Student: The target is the isochorismatase-like domain-containing protein from Chromohalobacter: MAPRCQVLPLHPHEARDAPAALLVVAMLHTPARPKLVAPLTALLDDWRGGEGCIVHVRRFAHKPHSSCRTGHTSAGAMSCAVPLPGERVVTTHTDDAFVDTDLETWLHRHGISHLVLTGATTLGAITTLARHAQGLGFSVTVLADACADDELTDRSGFHWQAETLHELGLSLLERQGVAVLSVEELCRDC

The starting minibinder is: SSENERKIAFWQAKMLREFEKDPSLDTLLATFAQARAANPGNGEVMYPLSNYLTELIKELRSR

A model of the two together, with the target as the first chain:
């Protein structure tokens, strides 16, 4: 029997019965993201023990990080994010998993109206998916401690730290009406 | 250096002061941009200010 999606309230009374999908975005891609292992493991264990749908999003032709390469014992560092049988995998050419995939149709077929987003990067694929999903009529939650960004050097030569870009990305998402929670807050939400 | 320490203290105080007057992302980014313009290429000043910006963004989200 396929797992049923949990109701994830954006507002307890409004979203109580809304089925949800957990999207795990680019978690096996380079670079490795060890700070996400604990929150993502806890979240996936909870979701896999319940009735929620899980969708893994991969970019076509991206190399996995070294901890996931064949023959490496350290591959287990990100093993929590490896798809299990029965979990959906969507492969995309861009940061937008809705484009040129069956993701929207698949979500509707499973009665999903709410998305919980995790993975990388906060300003990249996470923001892209959140905004597109809102445009399609889905409600969206982003898990702050299960998302990350990358450092970058801007054209003036200033090095932006990954955590700064991540927090900026979360604040911009909140401005756009996306719920931002921790894994703990999500799991305790009634 | 002591000059850099004074610059950090000055800009942290200004970032906090402006944030308390108008707690918004736009205010945080505008004040940080002023600090960048005043300290071009000075990582010894700008990285502590970037860490402080991150903390104020977290504070904004907590309100």
């Amino acid at each position: 029997m396929a797992p049923r999606c949990q109701v994830l309230p954006l507002h307890p009374h409004e979203a109580r019965d809304a089925p949800a999908a957990l999207l795990v975005v680019a978690m096996l891609h380079t670079p490795a993201r060890p700070k996400l292992v604990a929150p993502l493991t806890a979240l996936l264990d909870d979701w896999r023990g319940g009735e929620g749908c899980i969708v893994h999003v991969r970019r076509f032709a991206h190399k996995p990080h070294s901890s996931c390469r064949t023959g490496h014992t350290s591959a287990g560092a990100m093993s929590c994010a490896v798809p299990l049988p029965g979990e959906r995998v969507v492969t995309t050419h861009t940061d937008d998993a809705f484009v040129d995939t069956d993701l929207e149709t698949w979500l509707h077929r499973h009665g999903i109206s709410h998305l919980v987003l995790t993975g990388a990067t906060t300003l990249g694929a996470i923001t892209t998916l959140a905004r597109h999903a809102q445009g399609l009529g889905f409600s969206v939650t982003v898990l702050a401690d299960a998302c990350a960004d990358d450092e970058l050097t801007d054209r003036s030569g200033f090095h932006w730290q990954a955590e700064t870009l991540h927090e900026l990305g979360l604040s911009l998402l909140e401005r756009q009406g996306v719920a931002v929670l921790s894994v703990e807050e999500l799991c305790r939400d009634c | 250096s002591s000059e850099n320490e004074r610059k950090i203290a000055f800009w942290q105080a200004k970032m906090l002061r402006e944030f308390e007057k108008d707690p918004s992302l736009d205010t945080l980014l505008a004040t940080f941009a002023q600090a960048r313009a005043a300290n071009p290429g000075n990582g010894e000043v700008m990285y502590p200010l970037s860490n402080y910006l991150t903390e104020l963004i977290k504070e904004l989200r907590s309100r």

Tutor: Every structure and every effect on binding here is a computational prediction, not a measurement.

Student: Is the binder mutation set Ser1Met/Arg36Ser/Ser62Arg bad news for predicted binding?

Tutor: No, it's good news, and this becomes the working design. Positions 1 and 62 make no lasting target contact before or after. Arg36, in the binder's second helix, gives up a salt bridge to the target's Asp154, a hydrogen bond to Ser156 and contact with Phe158. Binder Phe32 also leaves Phe158, while binder Ser50 meets that ring and loses its hydrogen bond to the target's Thr164. These contacts don't explain the gain, and no single mutation can take credit.

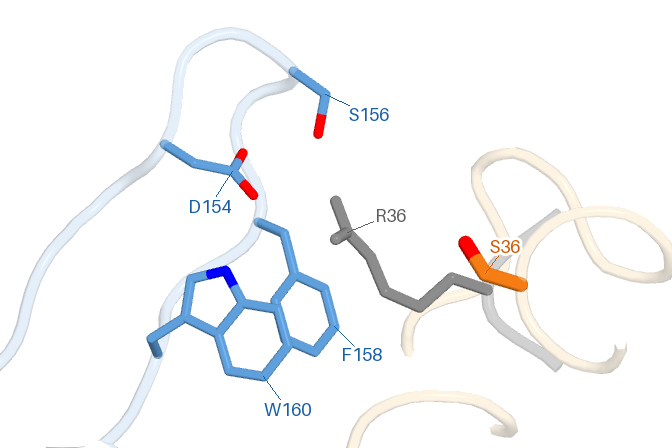
Arg36Ser is shown near target Asp154, Ser156, Phe158 and Trp160, with the old side chain gray, the new one orange and target residues blue. Dashes in these pictures mark polar contacts in a single prediction; the text counts only contacts that most of the models share.

Student: Is Phe32Arg/Asn51Val predicted to strengthen or weaken binding?

Tutor: To weaken it greatly, so the working design stays. Phe32 rests against the target's Trp160, and Asn51, in the binder's third helix, grazes the target's Gln161. The variant has no reliable placement on the target. Putting a charge where two aromatic rings met could be costly, but either mutation may be responsible.

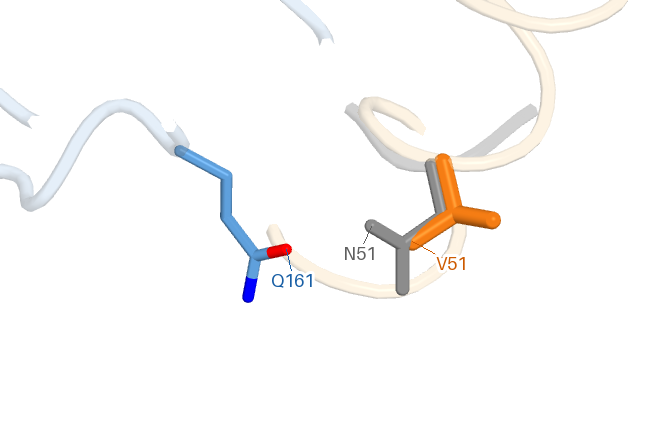
Asn51Val is overlaid on the earlier pose beside target Gln161.

Student: Which word fits predicted binding with Leu25Phe: stronger or weaker?

Tutor: Weaker, by a wide margin. Leu25, in the second helix, nestles against Leu168, Ser171 and Leu172 of a target helix. With phenylalanine, the binder's position becomes uncertain. Both residues are hydrophobic, so the larger, flat ring probably fits this patch poorly. We keep leucine.

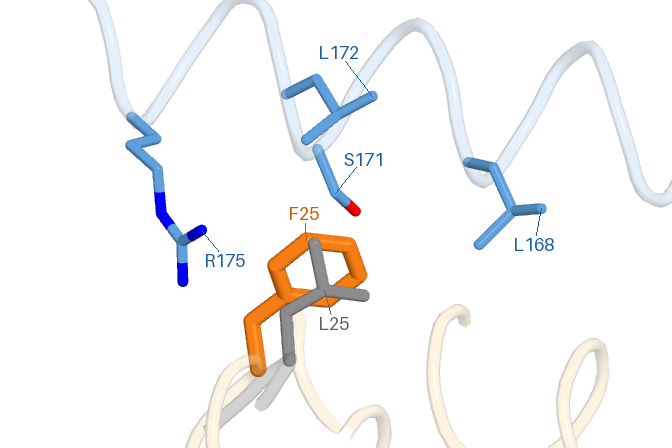
Leu25Phe is shown with target Leu168, Ser171, Leu172 and Arg175.

Student: Is complex formation predicted to be favoured or disfavoured by Phe32Leu?

Tutor: Strongly disfavoured, so Phe32 stays. No dependable arrangement of the complex emerges. Leucine preserves the greasy character but lacks the broad aromatic face that lay against the target's Trp160, which suggests that hydrophobicity alone is not enough here.

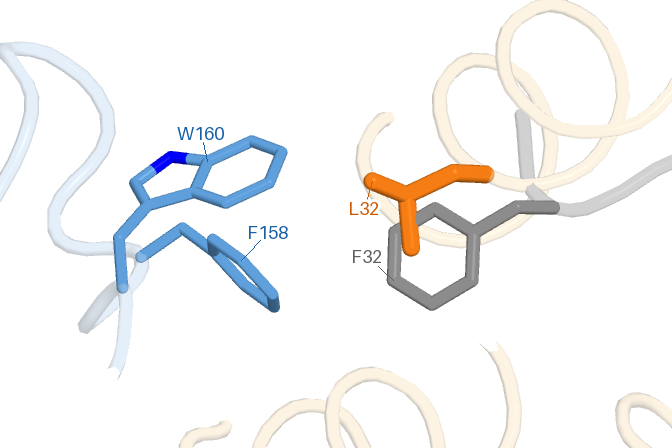
Phe32Leu is shown with target Phe158 and Trp160.

Student: Does Asp26Trp/Tyr47Ser/Arg61Trp spell trouble for predicted binding?

Tutor: Yes, serious trouble, and it is dropped. Binder Asp26 pairs with the target's Arg175. Binder Arg61 pairs with Glu167 and lies along Leu170 and Glu174, while binder Tyr47 only brushes Phe158 and His159. The variant cannot be placed with confidence. Replacing two salt-bridging residues with bulky, uncharged rings is a plausible cause, though the three effects can't be separated.

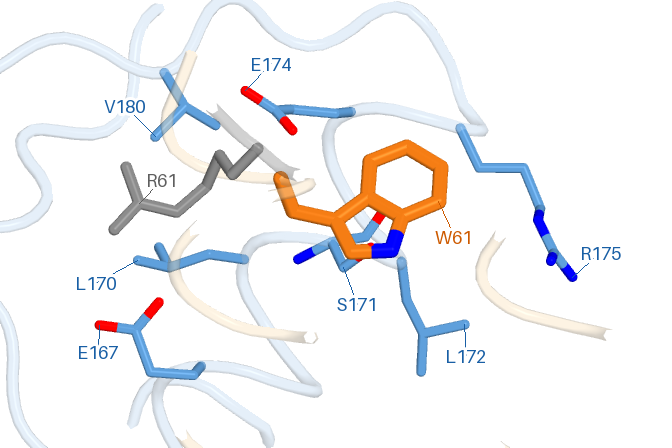
Arg61Trp is overlaid on the earlier pose near target Glu167, Leu170 and Glu174.

Student: Should we expect Tyr47Phe to strengthen or weaken binding?

Tutor: To weaken it sharply, leaving no trustworthy model of the complex. Only a hydroxyl is removed, from a third-helix residue that scarcely reaches the target's Phe158 and His159. Such light contact doesn't account for so large an effect. The working design keeps tyrosine.

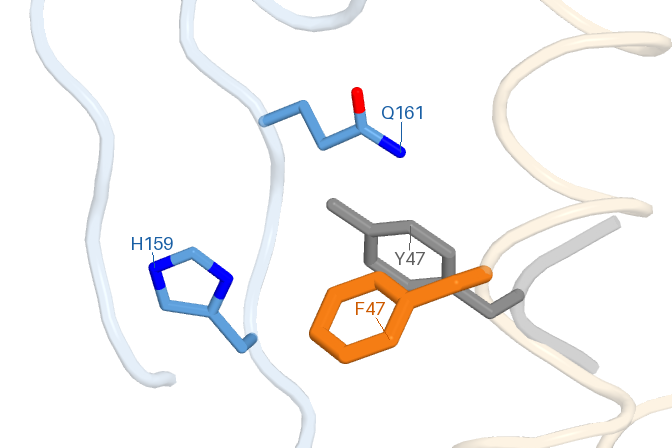
Tyr47Phe is shown with target His159 and Gln161.

Student: For Thr54Ile/Arg61Gln, is predicted binding stronger or weaker?

Tutor: Much weaker, with no settled docking, so neither is kept. Binder Thr54 sits against the target's Glu163, Thr164 and Glu167, hydrogen bonding to Thr164. Isoleucine has no hydroxyl for that bond, and glutamine at 61 has no charge to pair with Glu167. Either loss could matter on this acidic stretch of helix.

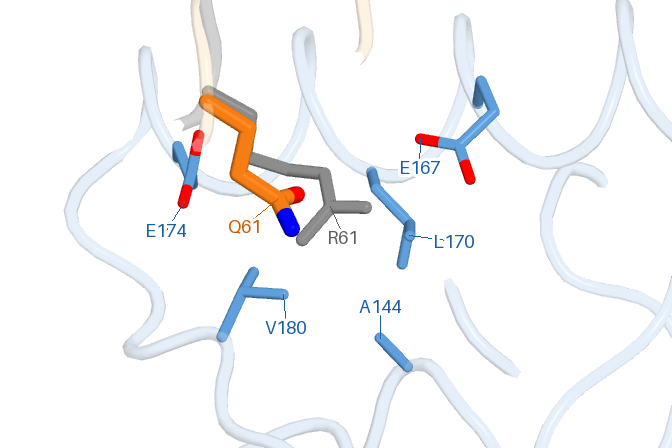
Arg61Gln is overlaid on the earlier pose near target Glu167, Leu170 and Glu174.

Student: Do the predictions favour or disfavour the complex with Leu29Ala/Phe32Tyr?

Tutor: They disfavour it heavily, and the working design stands. Binder Leu29 lightly touches the target's Leu168, and alanine shortens that reach. Tyrosine keeps the ring that faced the target's Trp160 but adds a polar hydroxyl. The binding geometry is left unresolved. Either mutation could be at fault, though every replacement of Phe32 so far has come with a large predicted loss.

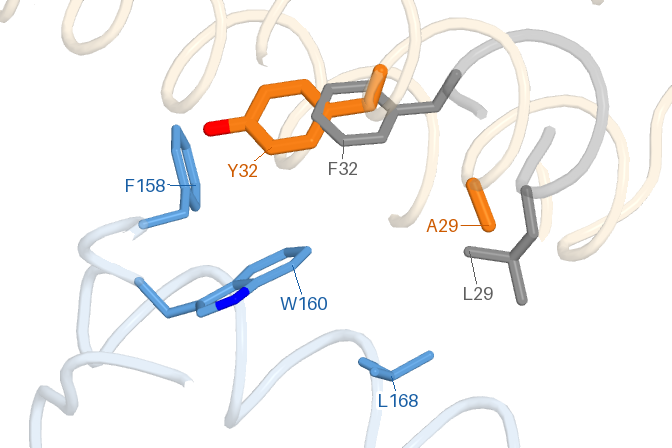
Leu29Ala/Phe32Tyr is shown with target Phe158, Trp160 and Leu168.

Student: Is Thr54His bad news for modelled binding?

Tutor: Yes, very bad news, so threonine stays. The variant finds no convincing place on the target. Histidine can hydrogen bond, but its ring is much larger than threonine. Together with the isoleucine variant, this suggests that the spot against the target's Glu163, Thr164 and Glu167 suits a small side chain with a hydroxyl.

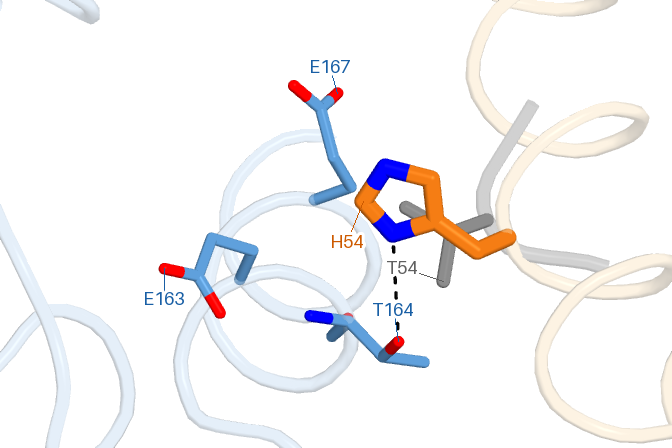
Thr54His is shown with target Glu163, Thr164 and Glu167.

Student: Would Ile57Val/Lys58His strengthen or weaken binding in the predictions?

Tutor: Weaken it severely, and we leave both behind. In the third helix, Ile57 leans on the target's Glu167 and Leu168, while Lys58 forms a salt bridge with Glu163 and touches Glu167. The variant's contacts are too uncertain to read. Valine offers less surface, and histidine is shorter than lysine and mostly uncharged, so both may contribute.

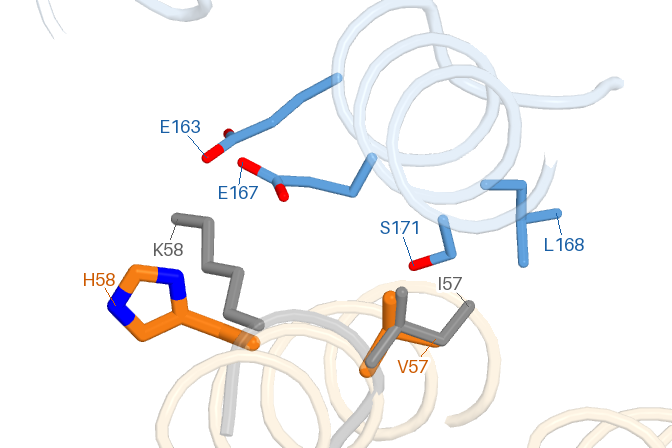
Ile57Val/Lys58His is shown with target Glu163, Glu167, Leu168 and Ser171.

Student: Stronger or weaker: what is the prediction for Ser50Gln?

Tutor: Much stronger, and it becomes the working design. Ser50, in the third helix, touched only the target's Phe158. Glutamine reaches Phe158, Trp160, Gln161 and Thr164, hydrogen bonding to the backbone of His159 and Gln161 and also to Thr164. Binder Phe32 regains contact with Phe158 too.

Student: Why would glutamine suit that spot?

Tutor: Its amide can both donate and accept hydrogen bonds, and its length apparently carries that group to partners serine could not reach, where the target's strand leads into its helix. This mutation came alone, so the predicted gain belongs to it.

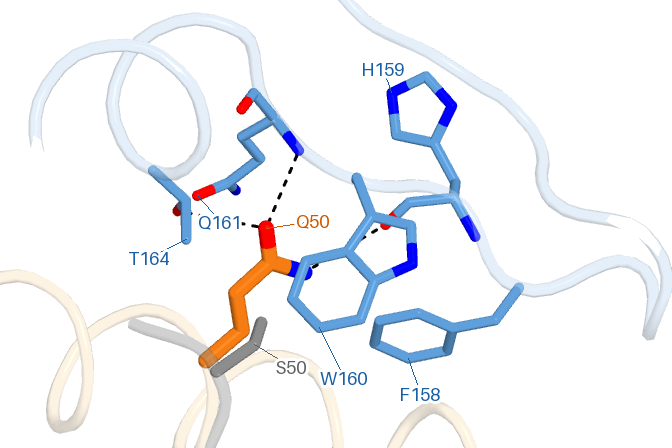
Ser50Gln is shown with target Phe158, His159, Trp160, Gln161 and Thr164.

Student: Is the modelled complex favoured or disfavoured by Tyr47Lys/Arg61His?

Tutor: Strongly disfavoured, so neither carries forward. Binder Tyr47 now rests on the target's His159, whereas lysine merely skims Gln161. Histidine at 61 hydrogen bonds to the target's Glu167 and Ser171 and still touches Leu170, but the salt bridge to Glu167 and the contact with Glu174 are gone. The new hydrogen bonds seem not to make up for what the two positions lose.

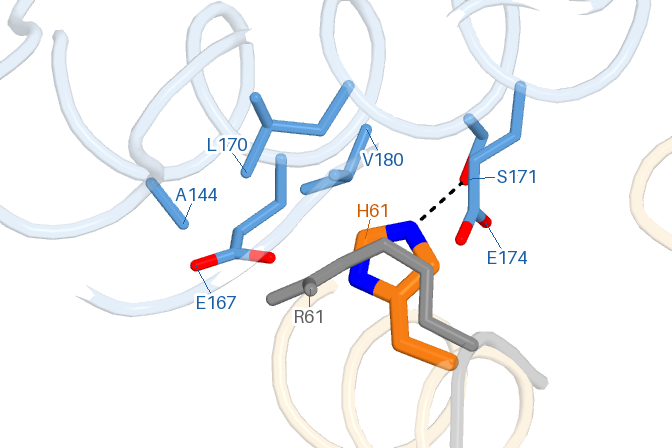
Arg61His is shown with target Glu167, Leu170, Ser171 and Glu174.

Student: Does Ile57Lys/Arg61Pro bode ill for predicted binding?

Tutor: Yes, the predicted loss is large, and both are discarded. No credible bound arrangement appears. Lysine puts a charge where hydrophobic Ile57 lay against the target's Glu167. Proline removes Arg61's salt bridge to that same glutamate and tends to disrupt helices. Either could be to blame.

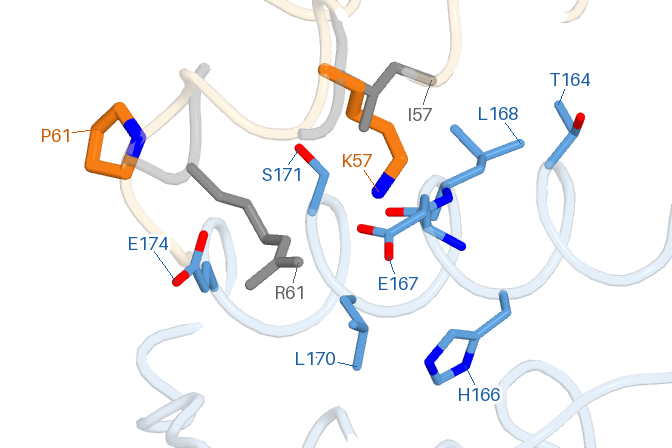
Ile57Lys/Arg61Pro is overlaid on the earlier pose near target Glu167, Leu168, Leu170 and Glu174.

Student: Is Ser36Arg/Ile57Leu expected to strengthen or weaken binding?

Tutor: To strengthen it, giving a new working design. Serine at 36 had no lasting contact, and the returning arginine recovers the salt bridge to the target's Asp154, the hydrogen bond to Ser156 and the contact with Phe158. Leu57 touches the target's Leu168 as well as Glu167, and binder Tyr47 shifts from His159 to Gln161. Both mutations look helpful, but neither is isolated, and the first round improved while losing Arg36.

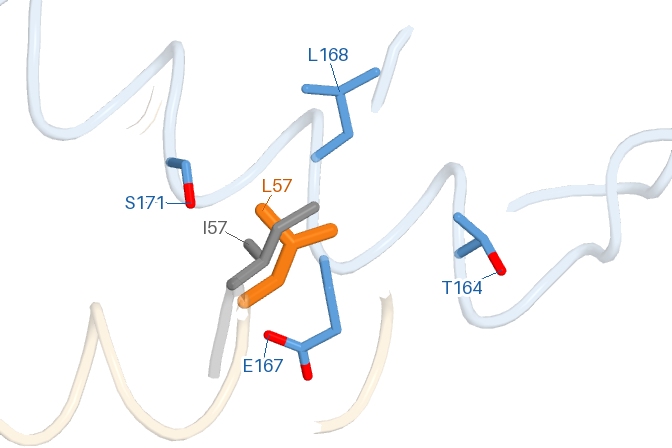
Ile57Leu is shown with target Thr164, Glu167, Leu168 and Ser171.

Student: Which describes computed binding with Asp26Glu/Arg36Glu, stronger or weaker?

Tutor: Weaker, so the working design is unchanged. Glu26 preserves the salt bridge to the target's Arg175. Glu36 still touches the target's Phe158 but loses the bonds to Asp154 and Ser156, and binder Tyr47 slips off Gln161. A negative charge near Asp154 is the likelier culprit, although the pair came together.

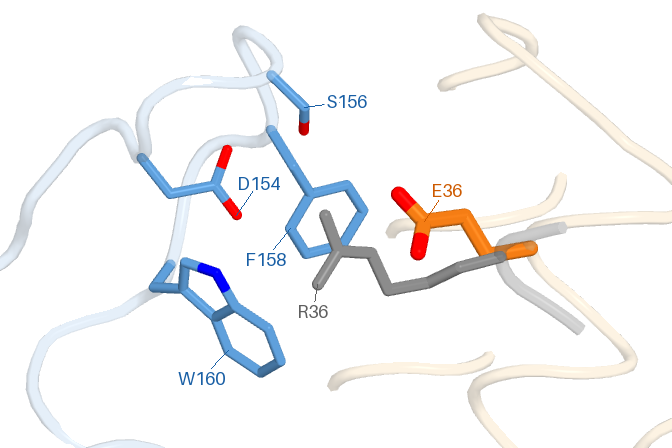
Arg36Glu is shown with target Asp154, Ser156, Phe158 and Trp160.

Student: Is Lys58Arg/Arg61Ala predicted to favour or disfavour the complex?

Tutor: To disfavour it, and it isn't adopted. Arg58 forms salt bridges with both Glu163 and Glu167 of the target, where lysine bridged only to Glu163. Ala61, however, loses its hold on Glu167, Leu170 and Glu174. The extra bridge apparently can't replace that long side chain, though Arg58 alone remains untested.

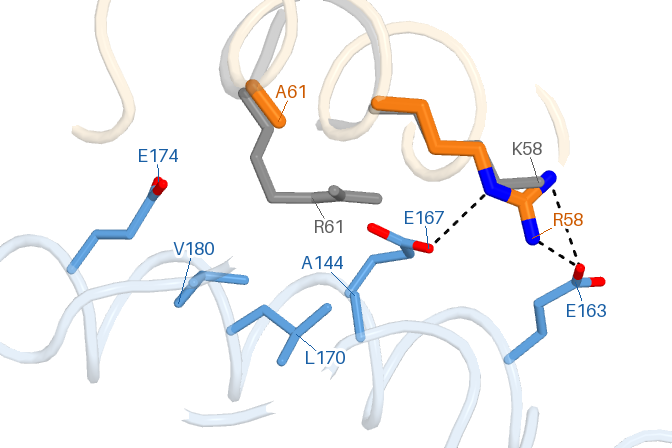
Lys58Arg/Arg61Ala is shown with target Glu163, Glu167, Leu170 and Glu174.

Student: Is Arg36Val/Asn51His bad news for predicted binding?

Tutor: Yes, it's bad news, and the working design stays. Val36 gives up arginine's contacts with the target's Asp154, Ser156 and Phe158, and His51 loses the hydrogen bond that Asn51 now makes to the target's Gln161. Neither new residue engages the target steadily, so both losses may count.

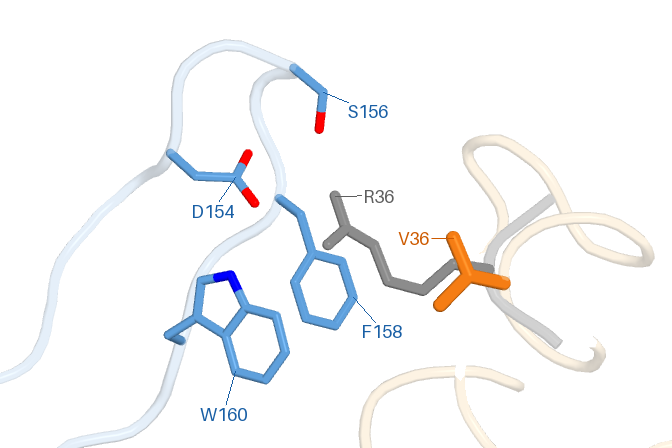
Arg36Val is shown with target Asp154, Ser156, Phe158 and Trp160.

Student: Which design comes out best overall?

Tutor: The one carrying Ser1Met/Ser50Gln/Ile57Leu/Ser62Arg relative to the start, with Arg36 restored. It has a confidently modelled interface and is predicted to bind far better than the starting design. Its sequence is: MSENERKIAFWQAKMLREFEKDPSLDTLLATFAQARAANPGNGEVMYPLQNYLTELLKELRRR

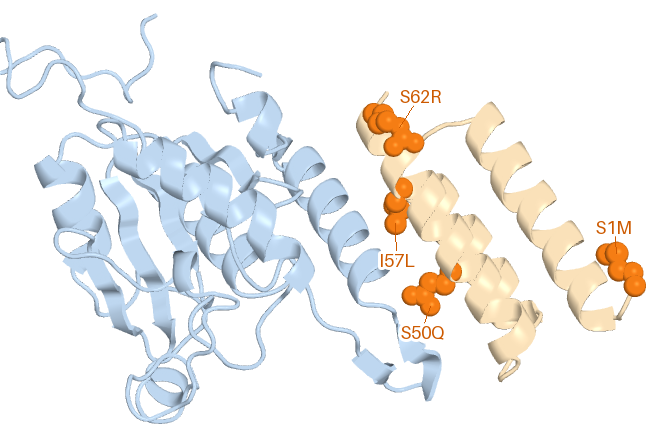
The whole final complex is shown with the target pale blue, the binder pale orange and side chains that differ from the start as orange spheres.

Student: So what does this target want from a binder?

Tutor: The predictions favour glutamine at binder position 50 most clearly, bonding to the target's backbone at His159 and Gln161 and to Thr164. Nearby, they favour a small hydroxyl-bearing residue at 54, with Tyr47 and Asn51 beside the target's Gln161.

They also favour well-fitted hydrophobic side chains: binder Phe32 against the target's Phe158 and Trp160, binder Met46 against Phe158, and leucines at 25, 29 and 57 around the target's Leu168. Complementary charges complete the interface, with binder Asp26 facing Arg175, and binder Lys58 and Arg61 facing Glu163 and Glu167. Binder Arg36 suits the target's Asp154, though a design can do well without it.

The predictions argue against a larger ring at 25 or 54, leucine at 32 and removing Tyr47's hydroxyl, each of which costs heavily on its own. From combined mutations, they also caution against an acid at 36 and against replacing Arg61. On this surface, even a chemically similar substitute can bring a large predicted loss.